The target was glutathione transferase from Strongyloidea.

Target sequence: MPFGQMPVLEVDGKQLAQSHAIVRFVARKFGFAGKCPFEEALVDSIADQHKDFINEIRPFLRVVMGFEQGDLDKLAKEVFLPAREKFFGFMTRFLKESKSGYLVGDSLTFADLYLAESSSEFAKKFPSTYDGFPEVKAHAEKVRSNPALKKWIETRPVTKF

Starting minibinder sequence: QHMRIYAGTAEERARSIDYIMIKKIWNDLLHVVRIRTLRRIAAGPTAALRDDLRIIEQLLEDLRRQ

Backbone model:
Amino acid sequence: MPFGQMPVLEVDGKQLAQSHAIVRFVARKFGFAGKCPFEEALVDSIADQHKDFINEIRPFLRVVMGFEQGDLDKLAKEVFLPAREKFFGFMTRFLKESKSGYLVGDSLTFADLYLAESSSEFAKKFPSTYDGFPEVKAHAEKVRSNPALKKWIETRPVTKF
Amino acid sequence: QHMRIYAGTAEERARSIDYIMIKKIWNDLLHVVRIRTLRRIAAGPTAALRDDLRIIEQLLEDLRRQ
């Protein structure tokens, strides 16, 4: 059989769930999705919580990224900060239990990439993003300083997110 | 074997929060994987590791074209 059916992705709310499945497939193949079924379940749970967080703050993100007009200060206060409190609260529980500094187990997973990249992009736009969440800040610094990732971050094209 | 991340128009992709975020995470992951695979090849090349590198490079190229 030639290579079989290639996956095709459509990026929106539904397609984001499928995009997580493909990210997980690549991450599992190369050892970045958890080292056992329990760790895999934790990684998937964190990715699902991150998806819920992005969905909750979507009105804020549309204005920040320039896709819509809106009252950014009001959206930050009423939408972003309350959702951030809940989500970073959940992440802080994982990080306080961590001996490695990664969210799950003893090594980098795609859950770490989701948290570190999104939180650092939020912090570029809102310096108060990490206020009250020093573990999340330290996590982002750890992940982004990983030698393999740091070089890519330093050389990659600038994007809105 | 090729994976397409998004089949929409360039304009649709440029305005999709989900696409922008997922593309960034996939690039990060694939680059981390690429570097680890290159280090392993340098330490002890095998056909399997070279095949892995080809797959990773193809996925990165597919992603870049999206």
């Amino acid at each position: 059989m030639p290579f079989g059916q290639m996956p095709v992705l459509e990026v929106d709310g539904k397609q984001l769930a499928q995009s997580h499945a493909i990210v997980r497939f690549v991450a599992r193949k190369f050892g970045f999705a958890g080292k056992c079924p329990f760790e895999e379940a934790l990684v998937d749970s964190i990715a699902d919580q991150h998806k819920d967080f992005i969905n909750e703050i979507r009105p804020f993100l549309r204005v920040v990224m320039g896709f819509e007009q809106g009252d950014l200060d009001k959206l930050a206060k009423e939408v972003f900060l309350p959702a951030r409190e809940k989500f970073f609260g959940f992440m802080t529980r994982f990080l306080k239990e961590s001996k490695s500094g990664y969210l799950v187990g003893d090594s980098l997973t795609f859950a770490d990439l989701y948290l570190a990249e999104s939180s650092s992009e939020f912090a570029k736009k809102f310096p108060s993003t990490y206020d009250g969440f020093p573990e999340v800040k330290a996590h982002a610094e750890k992940v982004r300083s990983n030698p393999a990732l740091k070089k890519w971050i330093e050389t990659r094209p600038v994007t809105k997110f | 074997q090729h994976m397409r991340i998004y089949a929409g128009t360039a304009e649709e992709r440029a305005r999709s929060i989900d696409y922008i975020m997922i593309k960034k995470i996939w690039n990060d992951l694939l680059h981390v994987v690429r570097i680890r695979t290159l280090r392993r090849i340098a330490a002890g090349p095998t056909a399997a590791l070279r095949d892995d590198l080809r797959i990773i490079e193809q996925l990165l190229e597919d992603l870049r074209r999206q």

All structures and changes in binding described here were predicted by computation, and none was measured.

## Candidate 1: Leu29→Ala

Leu29, in the binder's second helix, lay against target Val26, Ala27, Phe32 and Leu113. Cutting it back to alanine was predicted to be harmless but no help, so the starting design remained the incumbent, the best so far and the basis for the next candidate. Alanine reached only target Phe32, and binder Arg36 lost a hydrogen bond to the target backbone, while binder Glu12 met target Met6. These contacts did not explain why so much hydrophobic packing was dispensable.

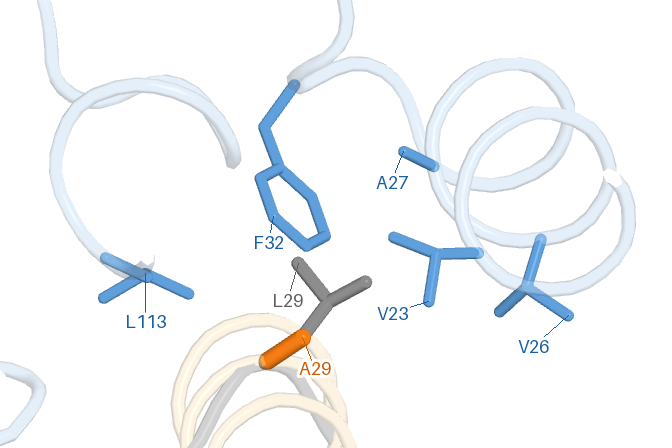
Leu29→Ala, with the old side chain in gray, the new one in orange, and target Val23, Val26, Ala27, Phe32 and Leu113 in blue. Each close-up shows one of several predicted models, with close polar atoms joined by dashes; the discussion ignores those that don't recur across predictions.

## Candidate 2: Asp18→Gly

Early in the same helix, Asp18 formed a salt bridge with target Arg58 and touched target Leu16. Glycine was computed to be neutral and was not retained. It only grazed Arg58, but binder Lys24 gained a salt bridge with target Glu117, which may have offset the lost ion pair.

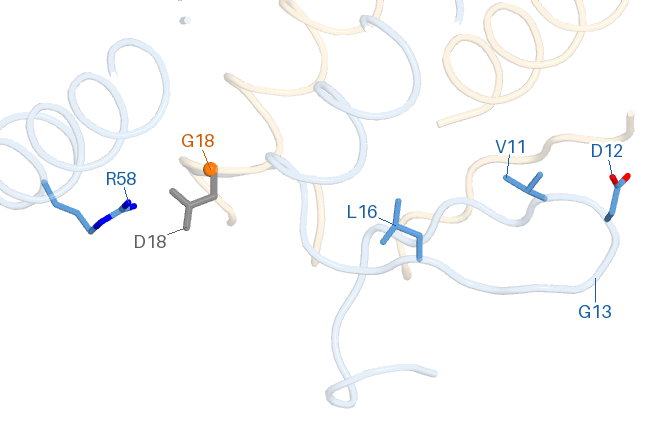
Asp18→Gly, with target residues including Leu16 and Arg58.

## Candidate 3: Ile22→Phe

The binder's Ile22, in the second helix, contacted target Ser19 and Tyr114. Phenylalanine was expected to enhance affinity, and this candidate became the incumbent. The ring kept Ser19, gave up Tyr114, and reached the target's Pro7, Ile22 and Val23. A larger, flat side chain probably covered this nonpolar patch more fully than branched isoleucine could. Neighboring contacts also shifted and may have contributed: binder Lys24 gained a hydrogen bond to target Thr159 and moved away from the like charge of target Arg156.

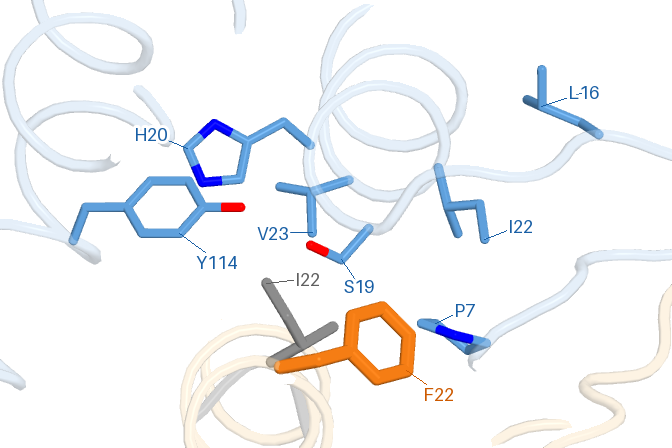
Binder Ile22→Phe among target Pro7, Ser19, Ile22, Val23 and Tyr114.

## Candidate 4: Ile17→Val

At the start of the second helix, Ile17 rested on target Leu61, Arg62, Met65 and Phe67. Valine left predicted affinity about the same, and the Phe22 incumbent stood. The shorter residue lost Arg62 but kept all three hydrophobic partners, which apparently sufficed.

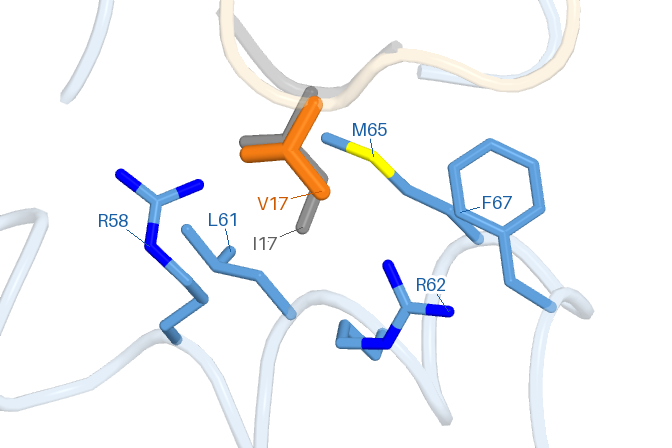
Ile17→Val beside target Leu61, Arg62, Met65 and Phe67.

## Candidate 5: Lys24→Arg

From the second helix, Lys24 formed salt bridges with target Glu117 and Glu121 and hydrogen bonds with target Thr159 and the backbone of Phe161. Arginine was equivalent by the score, so lysine stayed. The new residue preserved all these interactions but approached target Arg156. Either cation seemed able to serve the acidic pair, with any gain in packing perhaps balanced by repulsion.

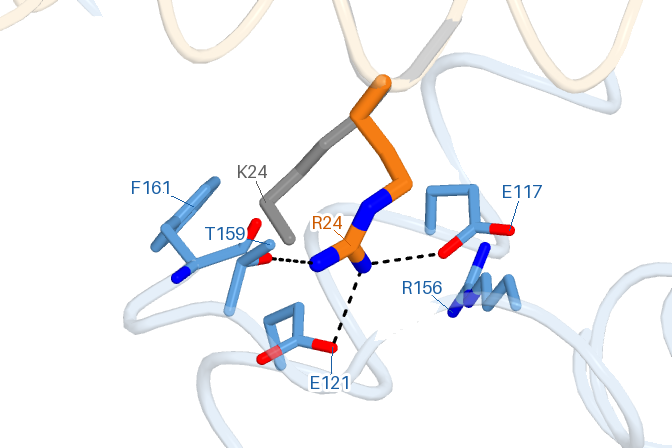
Lys24→Arg with target Glu117, Glu121, Arg156, Thr159 and Phe161.

## Candidate 6: Asn27→Leu

Asn27, midway along the second helix, leaned against target Trp152. Leucine was computed to be neither favorable nor unfavorable and was set aside. It met the same indole ring and found no further partner, suggesting that extra hydrophobicity had little to offer here.

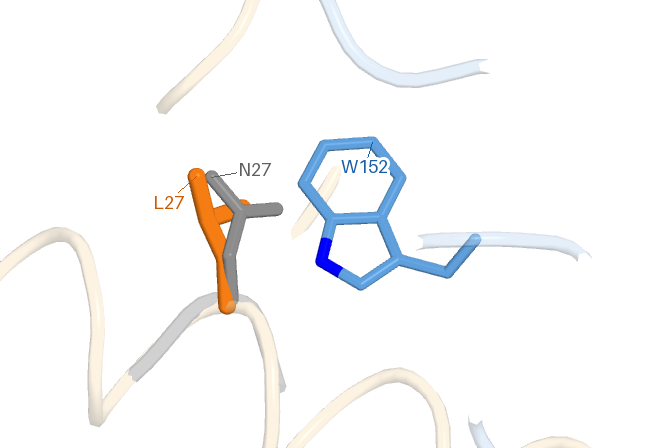
Asn27→Leu next to target Trp152.

## Candidate 7: Ala7→Leu

In the loop after the binder's strand, Ala7 brushed target Met6. No change in affinity was expected from leucine, and the incumbent held. Despite small shifts elsewhere, leucine itself only skimmed target Met6 and Pro7, probably burying too little surface to matter.

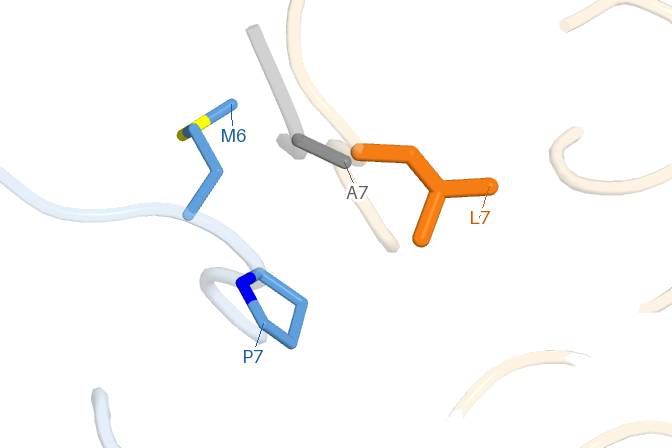
Ala7→Leu near target Met6 and Pro7.

## Candidate 8: Arg15→Thr

Arg15, in the incumbent's first helix, made only glancing contact with target Phe67. Threonine was predicted to be harmless, without earning a place. Its contact with Phe67 was just as faint, so neither the length nor the charge of arginine appeared essential.

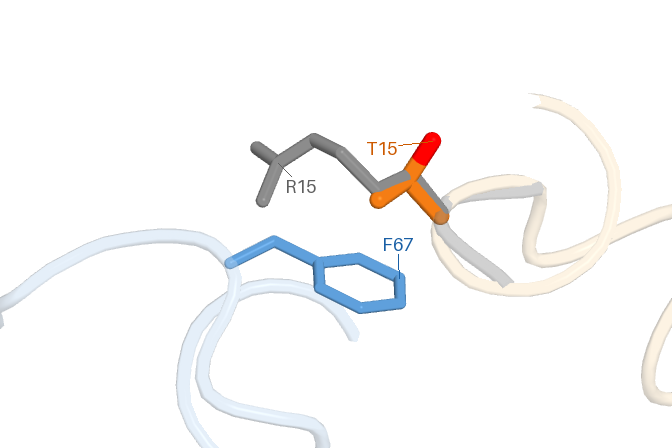
Arg15→Thr beside target Phe67.

## Candidate 9: Arg15→Gln

The same binder arginine, at the fringe of target Phe67, was next changed to glutamine. This candidate drew level by the score, and arginine remained. The amide also just skirted the ring. Such similar results from three different side chains suggested a peripheral position.

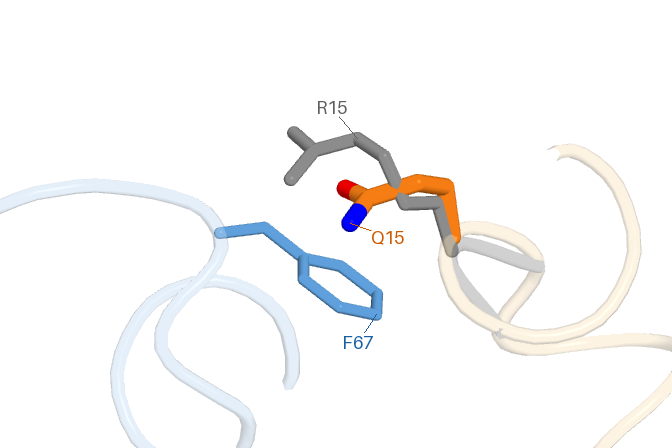
Arg15→Gln beside target Phe67.

## Candidate 10: His31→Thr

His31 lay against target Trp152, one helical turn beyond binder Asn27. Threonine had no appreciable effect on computed binding and was not adopted. It contacted target Leu149 instead, plausibly trading one modest interaction for another.

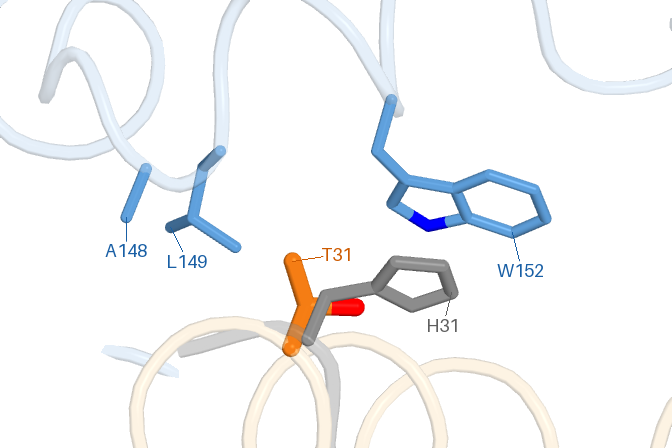
His31→Thr with target Ala148, Leu149 and Trp152.

## Candidate 11: Arg36→Tyr

Late in the second helix, Arg36 donated hydrogen bonds to the target backbone at Phe30 and Gly31 and touched target Phe32. Tyrosine was expected neither to enhance nor to reduce affinity, leaving the incumbent in place. The ring lost those bonds, kept Phe32 and added target Ala148, so nonpolar contact may have compensated for polar contact.

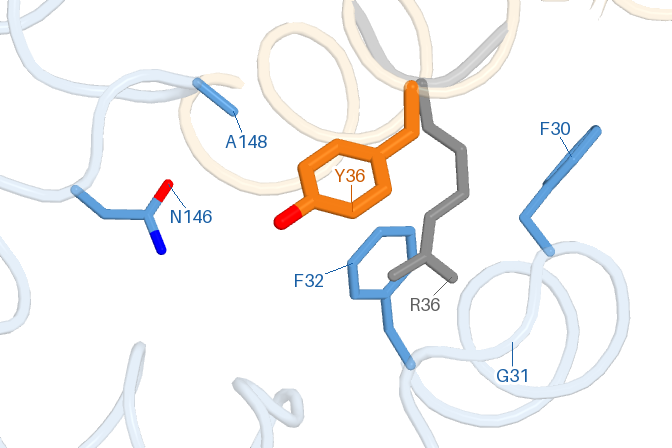
Arg36→Tyr among target Phe30, Gly31, Phe32 and Ala148.

## Candidate 12: Ile17→Met

Binder Ile17, seated on target Leu61, Arg62, Met65 and Phe67, was replaced by methionine. The mutation was computed to be neutral and went no further. The longer chain kept every partner and extended to target Arg58. Taken with valine, this implied a patch that accepted hydrophobic residues of several shapes.

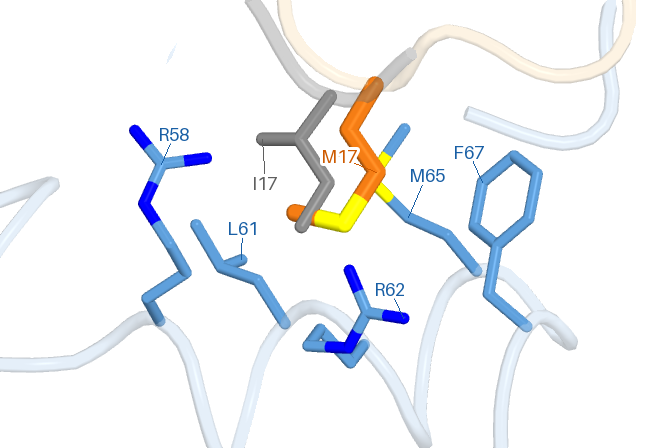
Ile17→Met with target Arg58, Leu61, Arg62, Met65 and Phe67.

## Candidate 13: Gly8→Tyr

Gly8, in a binder loop, scarcely reached target Met6. Tyrosine was neither superior nor inferior by the score, and glycine was kept. The ring settled against Met6, but binder Lys24 lost its salt bridge with target Glu121 and drew near target Arg156. The local gain and the distant losses may have cancelled.

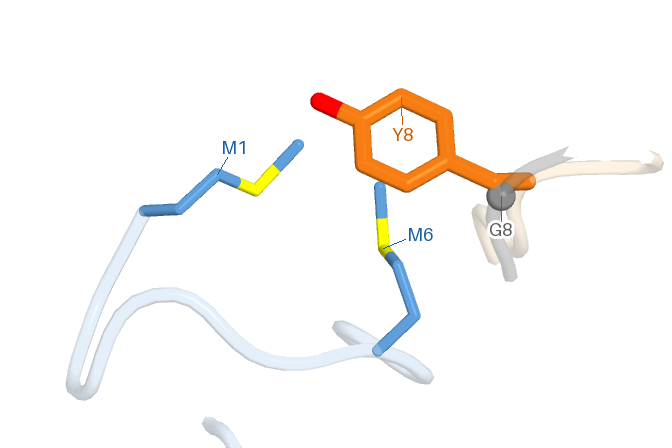
Gly8→Tyr near target Met1 and Met6.

## Candidate 14: Asp52→Asn

Asp52, in the third helix, abutted target Phe30. Removing its charge with asparagine was predicted to be inconsequential, and the incumbent was unchanged. The contact persisted, probably because it depended on the shape that the two residues share.

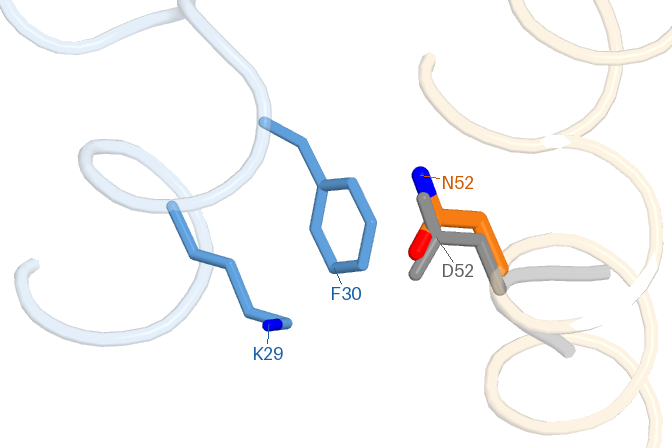
Asp52→Asn beside target Lys29 and Phe30.

## Candidate 15: His2→Lys

Near the binder's amino terminus, His2 used its backbone to hydrogen-bond with target Asp12. Expected affinity was much the same with lysine, which was not carried forward. The bonds survived, and no salt bridge appeared. Because the main chain made the interaction, the side chain presumably mattered little.

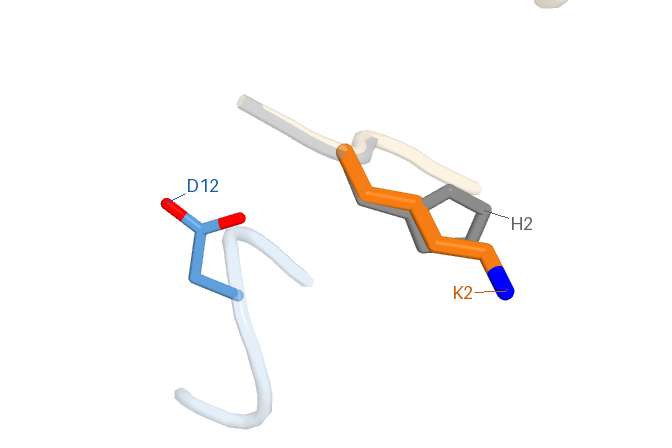
His2→Lys next to target Asp12.

## Candidate 16: Tyr6→Lys

In the binder's strand, Tyr6 paired backbone to backbone with target Val8, while its side chain lay along target Glu10 and hydrogen-bonded to it. Lysine was computed to be no more or less favorable, so tyrosine stayed. The new residue kept the pairing, touched target Met1 and formed a salt bridge with Glu10. Surface ion pairs often barely repay the cost of displacing water, which might account for the even exchange.

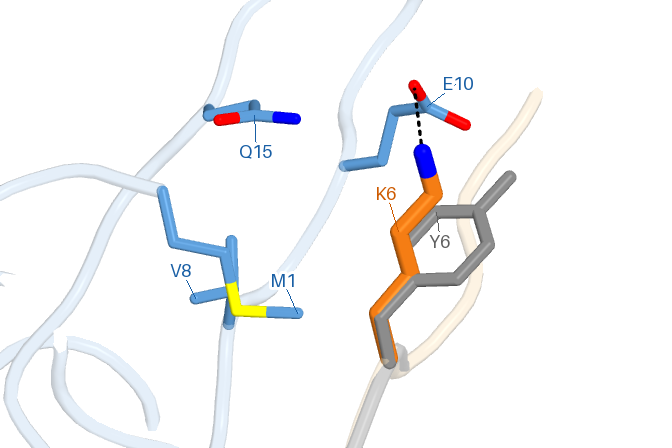
Tyr6→Lys with target Met1, Val8, Glu10 and Gln15.

## Candidate 17: Arg39→His

Arg39, far along the second helix, was marginally in contact with target Pro147. Histidine was predicted to be harmless but did not displace the incumbent. It had no persistent target partner, suggesting that this position lay outside the working interface.

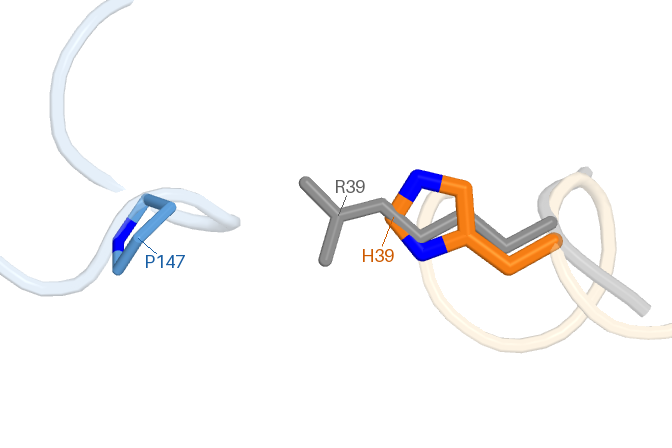
Arg39→His near target Pro147.

## Candidate 18: Trp26→Met

Trp26, one helical turn from binder Phe22, pressed against the target's Ile22, Val23 and Val26. Methionine was predicted to be helpful and joined Phe22 in a new incumbent. It contacted only the two valines. Elsewhere, binder Tyr19 gained target Pro7 and binder Met21 gained target His50 and Tyr114, while binder Ile5, Ile17 and Ile20 lost target Leu9, Met65 and Phe67, respectively. A slimmer, flexible side chain may have let the helix settle better, although these mixed changes did not establish a cause.

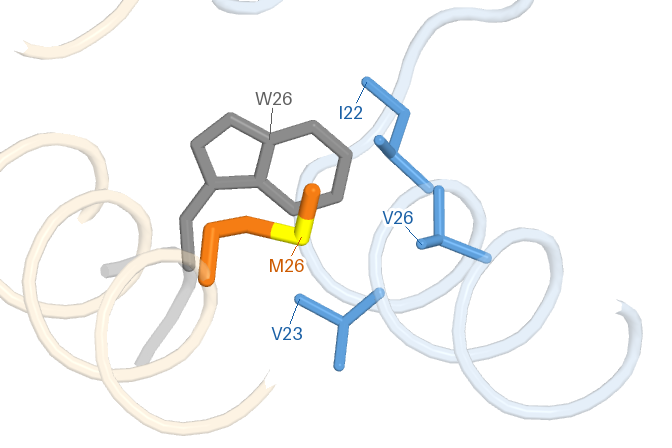
Trp26→Met against target Ile22, Val23 and Val26.

## Candidate 19: Ser16→Gln

Ser16, linking the binder's first two helices, lightly touched target Met6. Glutamine was expected to reduce affinity, and serine was retained. The longer residue made only tenuous contact with target Gln5 and Phe67, while binder Glu12 lost target Met6 and binder Ile20 lost target Phe161. The added bulk may have disturbed the short connection and shifted the helices on either side.

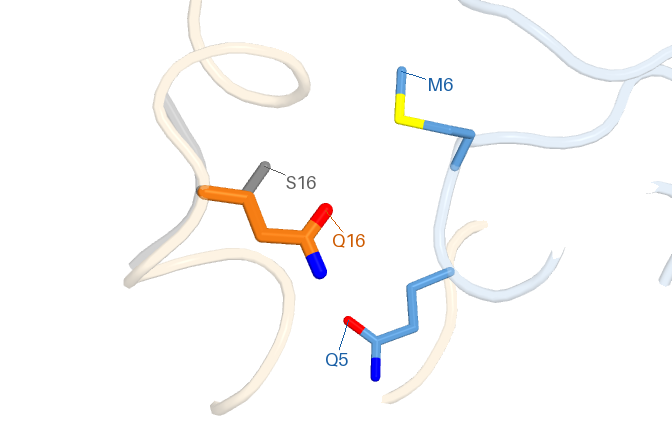
Ser16→Gln near target Gln5 and Met6.

## The resulting design and the target's preferences

The best design was candidate 18, carrying Ile22→Phe/Trp26→Met. It was far superior to the starting design by the score, and its interface was modelled with confidence.

Final sequence: QHMRIYAGTAEERARSIDYIMFKKIMNDLLHVVRIRTLRRIAAGPTAALRDDLRIIEQLLEDLRRQ

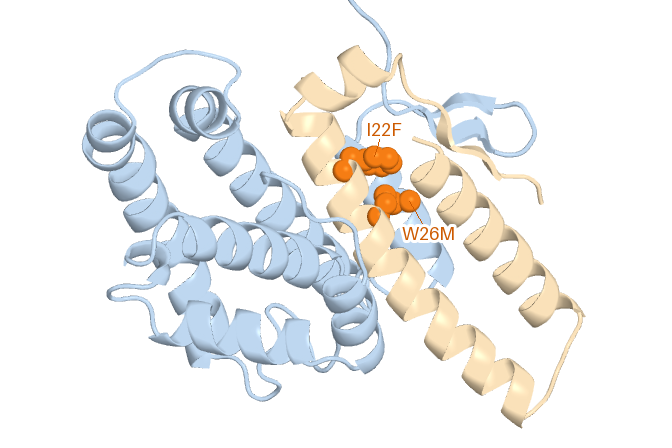
The whole final complex, with the target in pale blue, the binder in pale orange and the side chains of Ile22→Phe/Trp26→Met as orange spheres.

The predictions favored a binder helix with a well-fitted hydrophobic face. At its center, Phe22 covered target Pro7, Ser19, Ile22 and Val23, and flexible Met26 met target Val23 and Val26. Binder Met21, Ile25, Leu29, Val32 and Val33 extended that face. Of these, only Leu29 was varied, and it tolerated alanine. Binder position 17 accepted valine, isoleucine or methionine against target Leu61 and Phe67.

Polar contacts bordered this face in the favored model. A cation at binder position 24, either lysine or arginine, paired with target Glu117, and the untested binder Asp28 engaged target Trp152 and Arg156. Binder residues 2, 4 and 6 made backbone hydrogen bonds with target Asp12, Glu10 and Val8, an arrangement that tolerated both side-chain replacements tried there.

The predictions argued against isoleucine at binder position 22, bulky tryptophan at 26 alongside Phe22, and glutamine in place of the small serine at 16. They gave no reward for larger loop residues at 7 and 8 or for altered charges at the rim, and instead favored attention to side-chain shape in the hydrophobic center.